# Side-chain swaps in a minibinder against a xylanase

The target was endo-1,4-beta-xylanase A from Pelotomaculum, possibly a single domain of it.

Target sequence: MFVTVIGRLYERSYGNITGNTVFSDVDPGAYYSGYVAWAHENGIIEGIGGDMFDPEREISHEQMAAIMFRFAKFLGKGPQGNWMINVTYPDSADISDWAMESAAYCQLTGIITGGGGGKFAPKAVATRAEVAVVIERFVNEMLK

Starting sequence of the 73-residue minibinder: SKHNHSGGDLVEMRRLRRMIARNLKRASRYIRKKGRNDKDPDASDEESERVLAIIESNLGEAMRLHRKLRALQ

Structure prediction before any mutation:
């Protein structure tokens, strides 16, 4: 689960994560429950509506971008003040409005680069190999 | 700079930078391994999870060591 990767990165640097789930579909005894609660409490993730998180759902490229941008901001990074949103992917029209700023941030920093044909592919499921590359790039950006 | 650095602090900062680089290099090596495993239809899910855990651990350690380095700077 993507949020547990984020949570484990944070825990190693900042100490144990705790929190109480607010999602009806998240078992408090599940291994990811504390990470989900923490990420939601800090504005890193959002639910899917109706008090639901959908813990079994794979994430899309645009959802991954949003989580990365929010986590960067939570760590005190990301662009300061006003900044120009400039997304140059050939398929940028397919990016949801709520994800456009996050996609721009990931393009600007190189955290997410284009795939086949330079496309962002906003609705495509993020593969485990893609997640690993993105997390490495994210950590390198945080170390700047 | 608000920080005065002793000779011991400079040695420790150099050591921390080396350890950070080592963790990042190991993570990068295993990321390339993950890419190869995903192309191999015979690669097991258990091996894939183990490789991801190694990547996570090394990237997390690099972040932790970086925080320690920042505290000396």
């Amino acid at each position: 689960m993507f949020v547990t990767v984020i949570g484990r990165l944070y825990e190693r640097s900042y100490g144990n994560i705790t929190g109480n789930t607010v999602f009806s579909d998240v078992d408090p005894g599940a291994y990811y429950s504390g990470y989900v609660a923490w990420a939601h409490e800090n504005g890193i993730i959002e639910g899917i509506g109706g008090d639901m998180f959908d813990p079994e759902r794979e994430i899309s490229h645009e959802q991954m971008a949003a989580i990365m941008f929010r986590f960067a901001k939570f760590l005190g990074k990301g662009p300061q003040g006003n900044w120009m949103i400039n997304v140059t992917y050939p398929d940028s029209a397919d990016i949801s409005d709520w994800a456009m700023e996050s996609a721009a941030y990931c393009q600007l920093t190189g955290i997410i680069t284009g795939g086949g044909g330079g496309k962002f592919a906003p609705k495509a499921v993020a593969t485990r190999a893609e997640v690993a590359v993105v997390i490495e790039r994210f950590v390198n950006e945080m170390l700047k | 700079s608000k920080h005065n650095h002793s000779g011991g602090d400079l040695v420790e900062m150099r050591r921390l930078r080396r350890m950070i680089a080592r963790n990042l290099k190991r993570a990068s090596r295993y990321i390339r391994k993950k890419g190869r495993n995903d192309k191999d239809p015979d690669a097991s899910d258990e091996e894939s999870e183990r490789v991801l855990a190694i990547i996570e651990s090394n990237l997390g350690e690099a972040m932790r060591l970086h925080r320690k380095l920042r505290a000396l700077q």

Nothing here was measured in a binding experiment; all structures and outcomes came from a predictive model.

## Trial 1: Positions 35 and 38

Two swaps were made in the binder's first helix, G to K at position 35 and D to E at position 38. Predicted affinity was higher than for the starting design, and both were carried forward as the new baseline.

G35 had made no consistent contact, and K35 only grazed the target's A129 and V133. D38 had scarcely reached A129, whereas the longer E38 lay against it and formed hydrogen bonds to its backbone and to target T127. Both new residues also suit a helix better than the old ones, so the gain could have come from contacts or from a steadier helix. Neither swap could be credited alone.

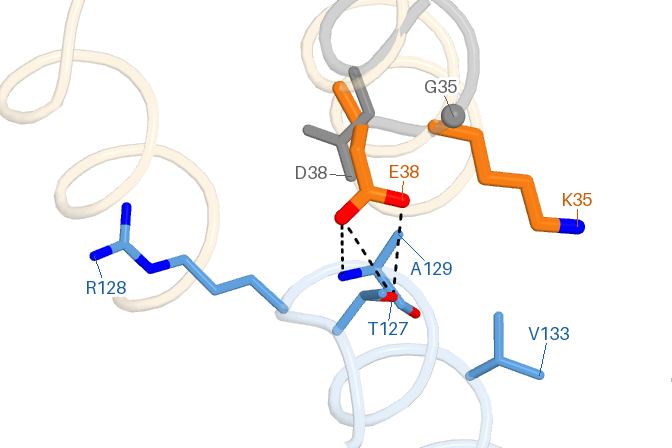
G to K at position 35 and D to E at position 38, with old side chains in gray, new ones in orange, and target T127, R128, A129 and V133 in blue. Throughout, dashed lines are the polar contacts of just the one model drawn; the text counts only contacts that most of the models share.

## Trial 2: Position 64

The swap of R to E at position 64, in the binder's second helix, made predicted binding much weaker and was dropped.

R64 had rested on the target's S13. E64 lay against target R12 instead, while binder R67 settled onto S13. A glutamate beside an arginine might look attractive, but no salt bridge appeared. The long arginine side chain probably fitted this site in a way that the shorter, acidic one could not.

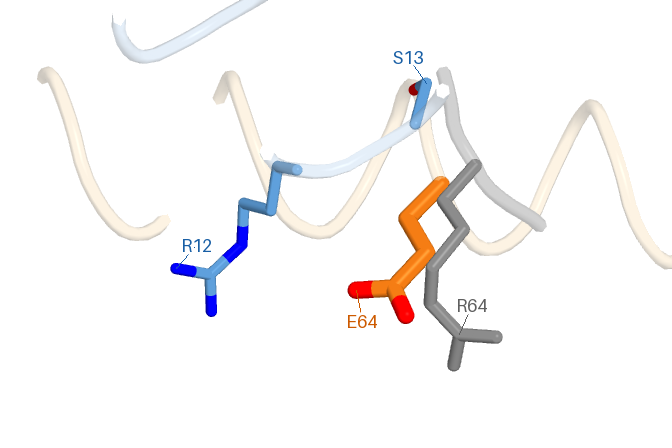
R to E at position 64, with target R12 and S13.

## Trial 3: Position 31

I to F at position 31, in the first helix, was strongly disfavored by the calculation, so the baseline kept I31.

The isoleucine had sat against the target's A132 and E136. Phenylalanine kept A132 but traded E136 for V133. Elsewhere, binder K34 met A132, and binder R70 came near the similarly charged target K77. Both residues at position 31 were hydrophobic, which suggested a problem of shape: a broad, rigid ring may not have fitted where a compact, branched chain did.

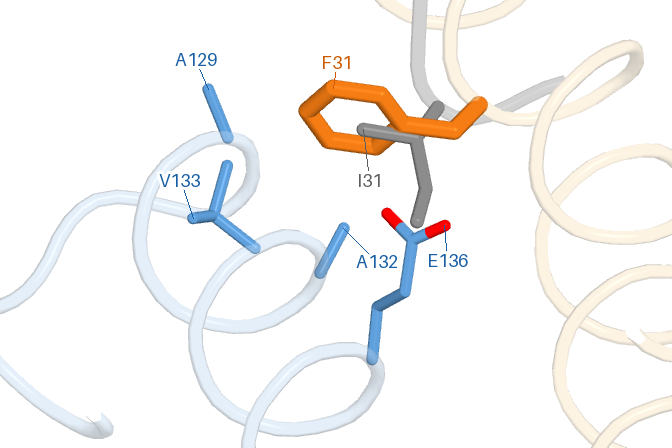
I to F at position 31, with target A129, A132, V133 and E136.

## Trial 4: Position 57

In the second helix, S to D at position 57 was predicted to be tolerated, with no clear gain, and the baseline stayed as it was.

S57 had formed a hydrogen bond with the target's R12. D57 only brushed that arginine, while binder E61 came to lie against it. The serine's bond therefore seemed dispensable, although the added negative charge near R12 or the closer E61 might have offset its loss.

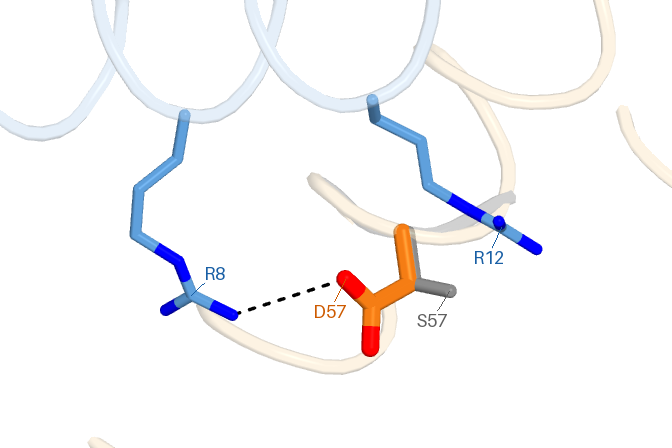
S to D at position 57, with target R8 and R12.

## Trial 5: Positions 4 and 35

This trial combined N to P at position 4, in a loop, with K to I at position 35, in the first helix. The variant ranked about level with the baseline and was not kept.

Neither N4 nor P4 had a lasting contact with the target. I35 skimmed target A129 and V133 just as K35 had. Exchanging a charged side chain for a hydrophobic one to so little effect suggested that the lysine's charge was not important.

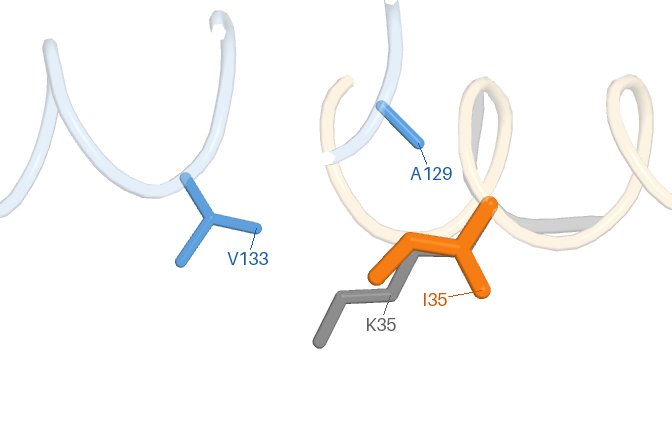
K to I at position 35, with target A129 and V133.

## Trial 6: Positions 60 and 63

G to N at position 60 and M to E at position 63, both in the second helix, were together predicted to be severely damaging. Neither was retained.

G60 had lightly touched the target's L9, R12 and S13, and M63 had nestled against its L9 and V139. The model could not place the variant reliably, so there were no new contacts to interpret. Asparagine may have crowded a tight space, or glutamate may have brought a charge against hydrophobic side chains, where it would lose water without gaining a partner.

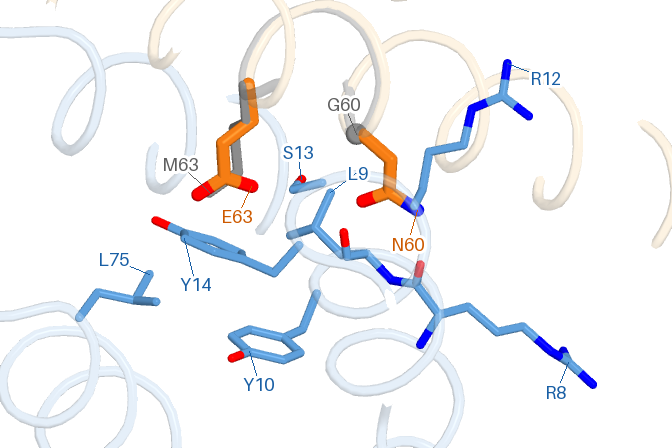
G to N at position 60 and M to E at position 63, laid onto the baseline's pose, with target R8, L9, Y10, R12, S13, Y14 and L75.

## Trial 7: Positions 24 and 61

With L to A at position 24 in the first helix and E to L at position 61 in the second, predicted affinity was far lower. The baseline was unchanged.

L24 had leaned on the target's L143, which the short A24 did not reach. E61 had formed a salt bridge with target R12, which L61 merely grazed. Binder S28 gained a hydrogen bond to target E136, and binder L52 met target V5 and A132, evidently without compensating. The lost hydrophobic contact, the lost charge pair or both could have been responsible.

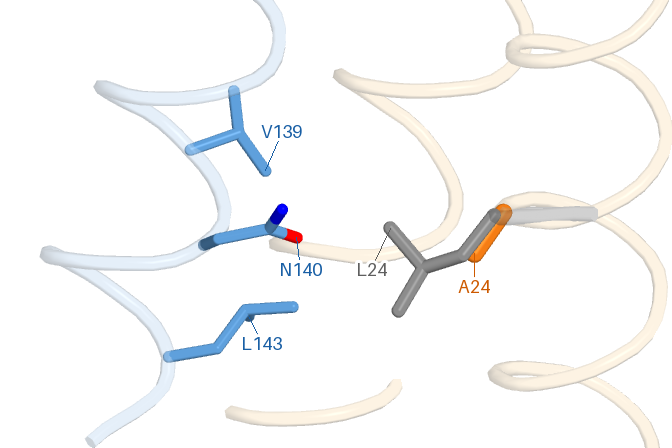
L to A at position 24, with target V139, N140 and L143.

## Trial 8: Position 56

E to Q at position 56, in the second helix, left predicted binding essentially unchanged and was not adopted.

Both side chains lay against the target's V5, and glutamine added a hydrogen bond to its backbone. The two residues are nearly the same shape, so removing the charge and adding a polar bond apparently counted for little here.

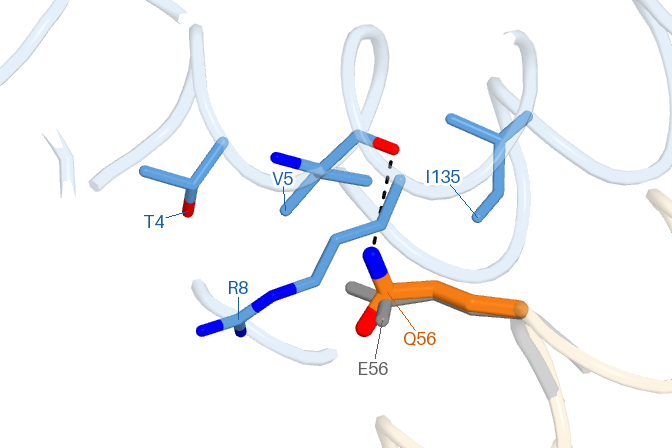
E to Q at position 56, with target T4, V5, R8 and I135.

## Trial 9: Positions 61 and 67

The second helix received E to W at position 61 and R to V at position 67. This variant ranked lower than the baseline and was set aside.

W61 lay along the target's R12 but could not reproduce the glutamate's salt bridge. V67 still touched target Y14 but lacked the arginine's hydrogen bond to the backbone of target S13. Binder L52 and R64 gained contacts with target R128 and R12, respectively. Since both swapped positions stayed in contact, the loss of one or both polar interactions was a plausible cause.

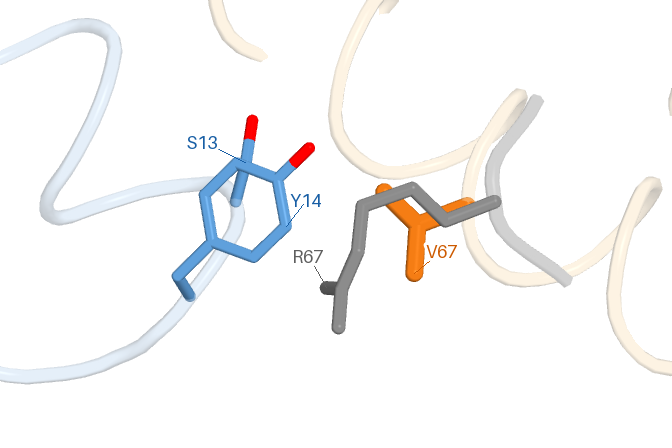
R to V at position 67, with target S13 and Y14.

## Trial 10: Position 28

The calculation heavily disfavored S to F at position 28, in the first helix, and the serine stayed.

S28 had only just reached the target's E136, and F28 made no persistent target contact, so the contacts did not explain so large an effect. One possibility was that the bulky ring disturbed how the binder's own helices sat together.

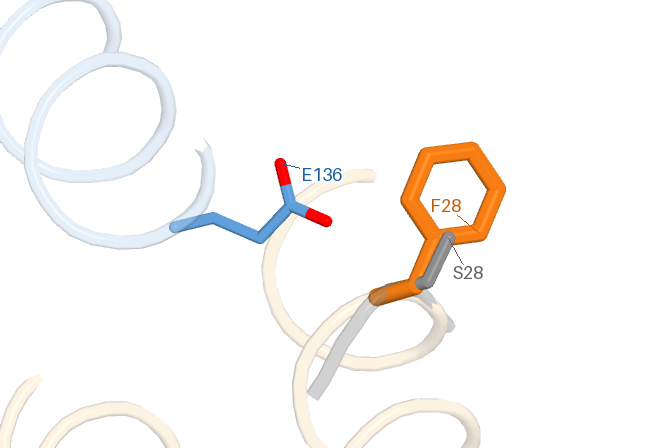
S to F at position 28, with target E136.

## Trial 11: Position 60

After G to Y at position 60, in the second helix, predicted binding was far weaker. The swap was discarded.

Where glycine had skimmed the target's L9, R12 and S13, tyrosine pressed against R8, L9 and R12. Binder S28 gained a hydrogen bond to target E136, and binder M63 reached target M142 and L143. However, binder K34 lost its packing against target R128, as did binder E56 against target V5. Such scattered changes suggested that the ring had shifted the whole binder, and that glycine's value lay in letting the helix approach closely.

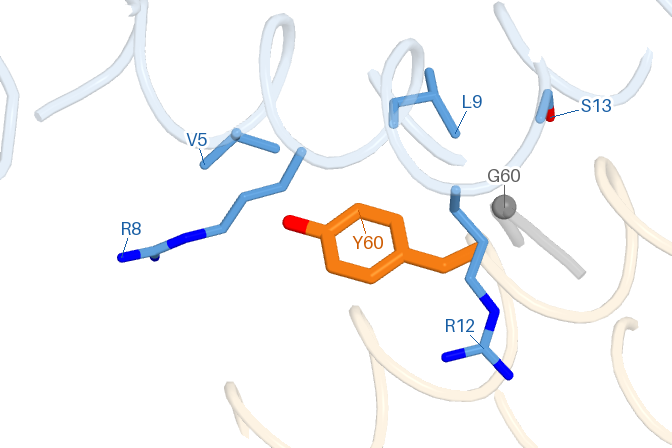
G to Y at position 60, with target V5, R8, L9, R12 and S13.

## Trial 12: Positions 48 and 57

S to N at position 48 and S to Q at position 57 were made together in the second helix. Predicted affinity was lower, and both serines remained in the baseline.

Position 48 had no stable target contact before or after. Q57 lost the serine's hydrogen bond to target R12, while binder R64 and R67 settled against target R12 and S13, respectively. Aspartate had lost the same bond without penalty in trial 4, so that loss alone was an unconvincing explanation. Glutamine's length, its lack of charge or the swap at position 48 might have mattered.

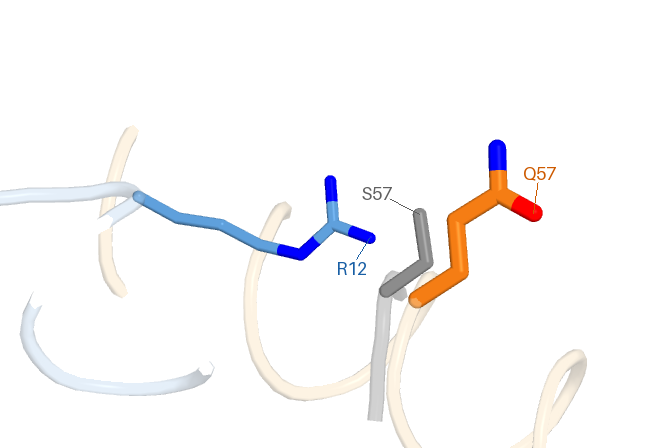
S to Q at position 57, with target R12.

## Trial 13: Positions 64 and 66

R to E at position 64 was paired with H to F at position 66, both in the second helix. The pair ranked far lower and was not carried forward.

In the baseline, R64 lay on the target's S13, while H66 touched target L143 and hydrogen-bonded to its backbone, a bond that a phenylalanine side chain cannot make. No dependable arrangement of the complex emerged for the variant. The swap at position 64 had been very damaging alone in trial 2, so the effect of F66 remained unknown.

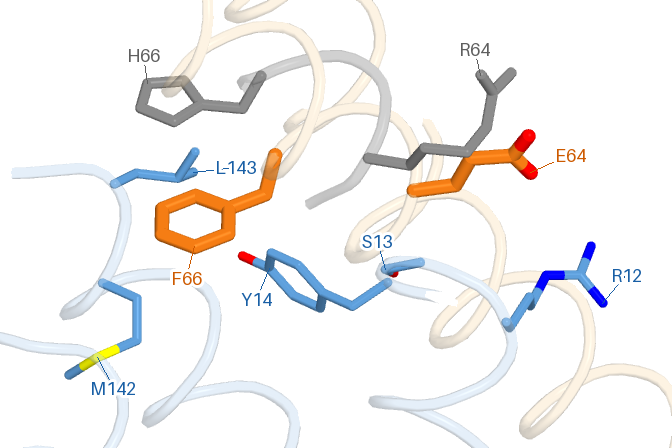
R to E at position 64 and H to F at position 66, laid onto the baseline's pose, with target R12, S13, Y14, M142 and L143.

## Trial 14: Position 4

N to A at position 4, in the loop near the binder's N terminus, was predicted to be neutral and was not kept.

Neither residue engaged the target, although binder R70 moved near the like charge of target K77. Together with the proline in trial 5, this suggested that position 4 had little bearing on the interface.

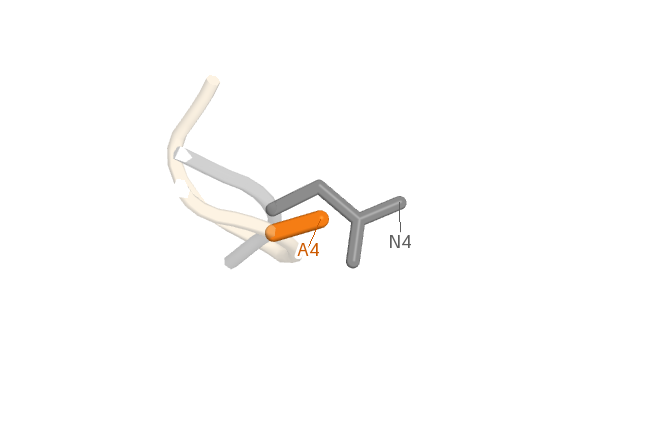
N to A at position 4, with no target residue near enough to be drawn.

## Trial 15: Position 56

E to I at position 56, in the second helix, was predicted to be advantageous, and it entered the baseline.

Glutamate had rested on the target's V5. Isoleucine kept that contact and extended it to target R8, L9 and I135, while binder E61 drew against target R12. This patch was largely hydrophobic, and even arginine offers a nonpolar stem. Because glutamine had removed the charge without benefit in trial 8, the gain probably came from fitting a branched, nonpolar side chain into the patch.

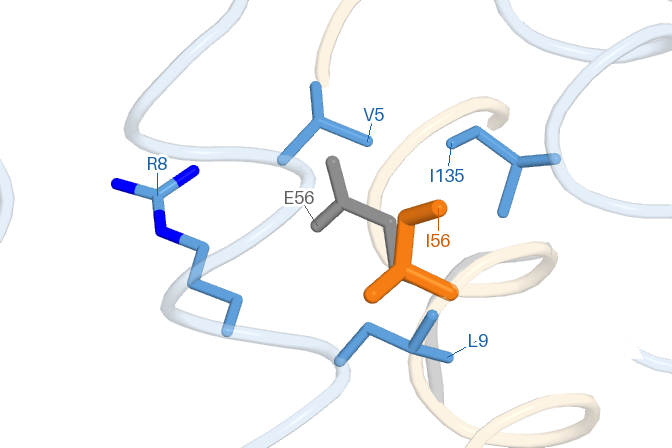
E to I at position 56, with target V5, R8, L9 and I135.

## Trial 16: Position 30

Predicted affinity hardly moved with Y to F at position 30, in the first helix, so the baseline kept its tyrosine.

Neither ring made a sustained contact with the target. The swap removed only a hydroxyl group, which apparently had no important role.

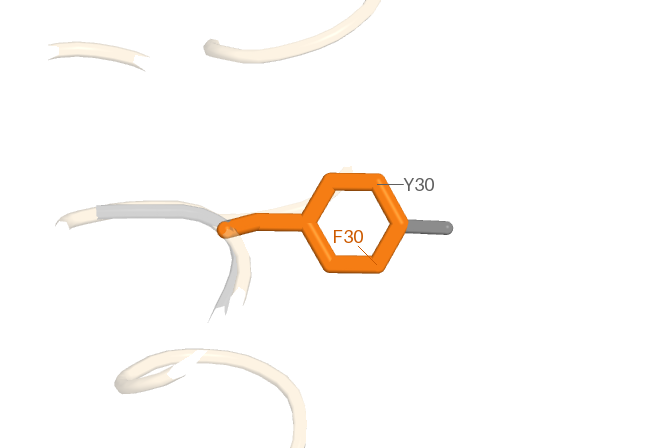
Y to F at position 30, with no target residue close enough to be shown.

## Trial 17: Position 34

K to L at position 34, in the first helix, was favored by the calculation and became part of the baseline.

K34 had lain against the target's R128 and A129, putting its positive charge close to the arginine's. Leucine preserved both contacts without the charge. The binder's second helix also closed around R128: D45 gained a salt bridge to it, and S48 and E49 came to rest against it. Removing the repulsion likely allowed the arginine to settle among these residues.

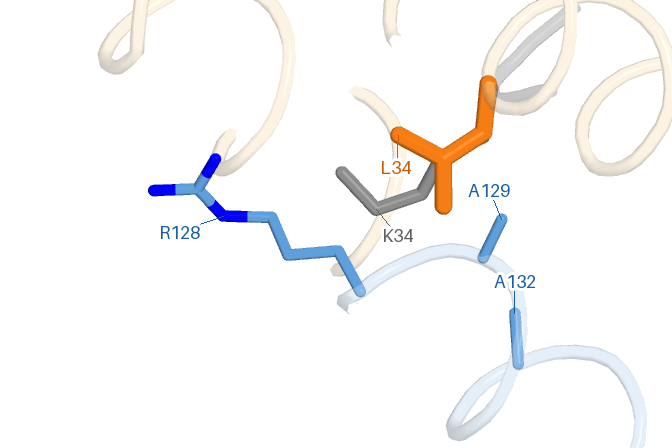
K to L at position 34, with target R128, A129 and A132.

## Trial 18: Position 59

L to H at position 59, in the second helix, was predicted to be tolerated but brought no clear advantage, and L59 stayed.

Histidine lay against the same target residues as leucine: I135, E136 and V139. This surface mixed hydrophobic and acidic groups, which may explain why a more polar side chain of similar size could serve.

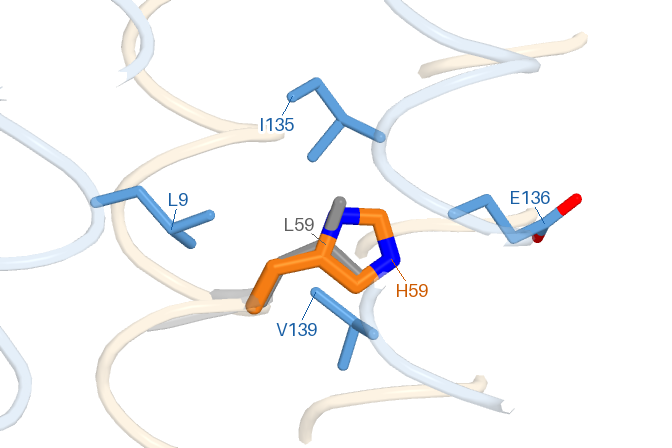
L to H at position 59, with target L9, I135, E136 and V139.

## Trial 19: Position 38

A variant with E to S at position 38, in the first helix, ranked about the same as the baseline and did not replace it.

E38 had touched the target's T127 and A129, with hydrogen bonds to T127 and to the backbone of R128 and A129. S38 only brushed A129, and binder I55 lost its contact with target A132. The contacts did not explain why so much could be given up so cheaply. Perhaps those bonds were worth little more than bonds to water, which cautioned against crediting them for the gain in trial 1.

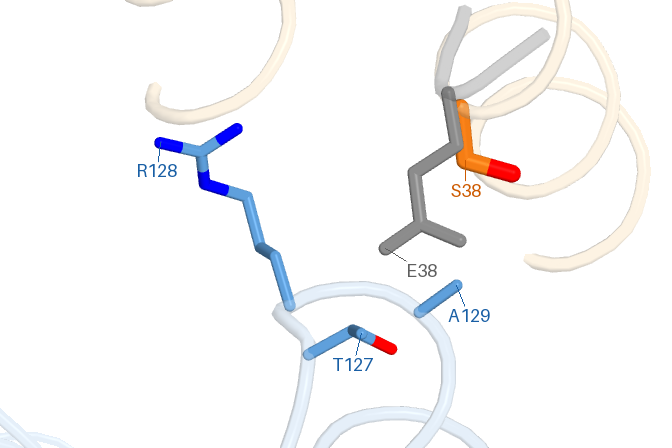
E to S at position 38, with target T127, R128 and A129.

## The highest-ranked design

The best design was the baseline reached in trial 17, which ranked far higher than the start and had a confidently predicted interface. It carried K to L at position 34, G to K at position 35, D to E at position 38 and E to I at position 56.

Final sequence: SKHNHSGGDLVEMRRLRRMIARNLKRASRYIRKLKRNEKDPDASDEESERVLAIIISNLGEAMRLHRKLRALQ

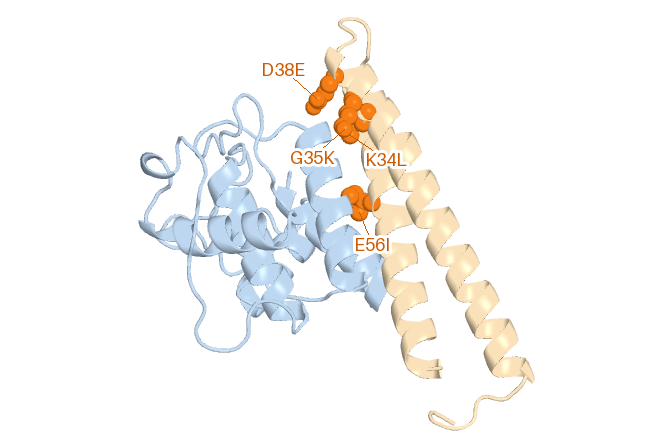
The whole final complex, with the target in pale blue, the binder in pale orange and the side chains that differ from the start as orange spheres.

## What the predictions favored for this target

The predictions favored a largely hydrophobic center with closely matched shapes. Binder I56 covered the target's V5, R8, L9 and I135, and outranked both polar alternatives. Binder I31 fitted against target A132 and E136, while position 59 accepted leucine or histidine. Binder M63, on target L9, V139 and M142, and binder L24, on target L143, also appeared worth keeping, though each was changed only alongside another swap.

Around that center, the calculation favored acidic or neutral neighbors for the target's R128 and R12. Target R128 was best served by nonpolar L34 with acidic D45 and E49, and target R12 paired with binder E61, whose value was never tested alone. Further along the binder, R64 was strongly preferred to glutamate beside target S13, and H66 and R67 supplied hydrogen bonds to the target's backbone. Binder positions 4, 30, 35 and 38 allowed some variety.

The changes to avoid, by these predictions, were large aromatic rings at binder positions 28, 31 and 60, a positive charge at position 34 and a negative charge at position 64. Small residues were favored at positions 28 and 60, even though a larger one at position 60 made closer contact with the target.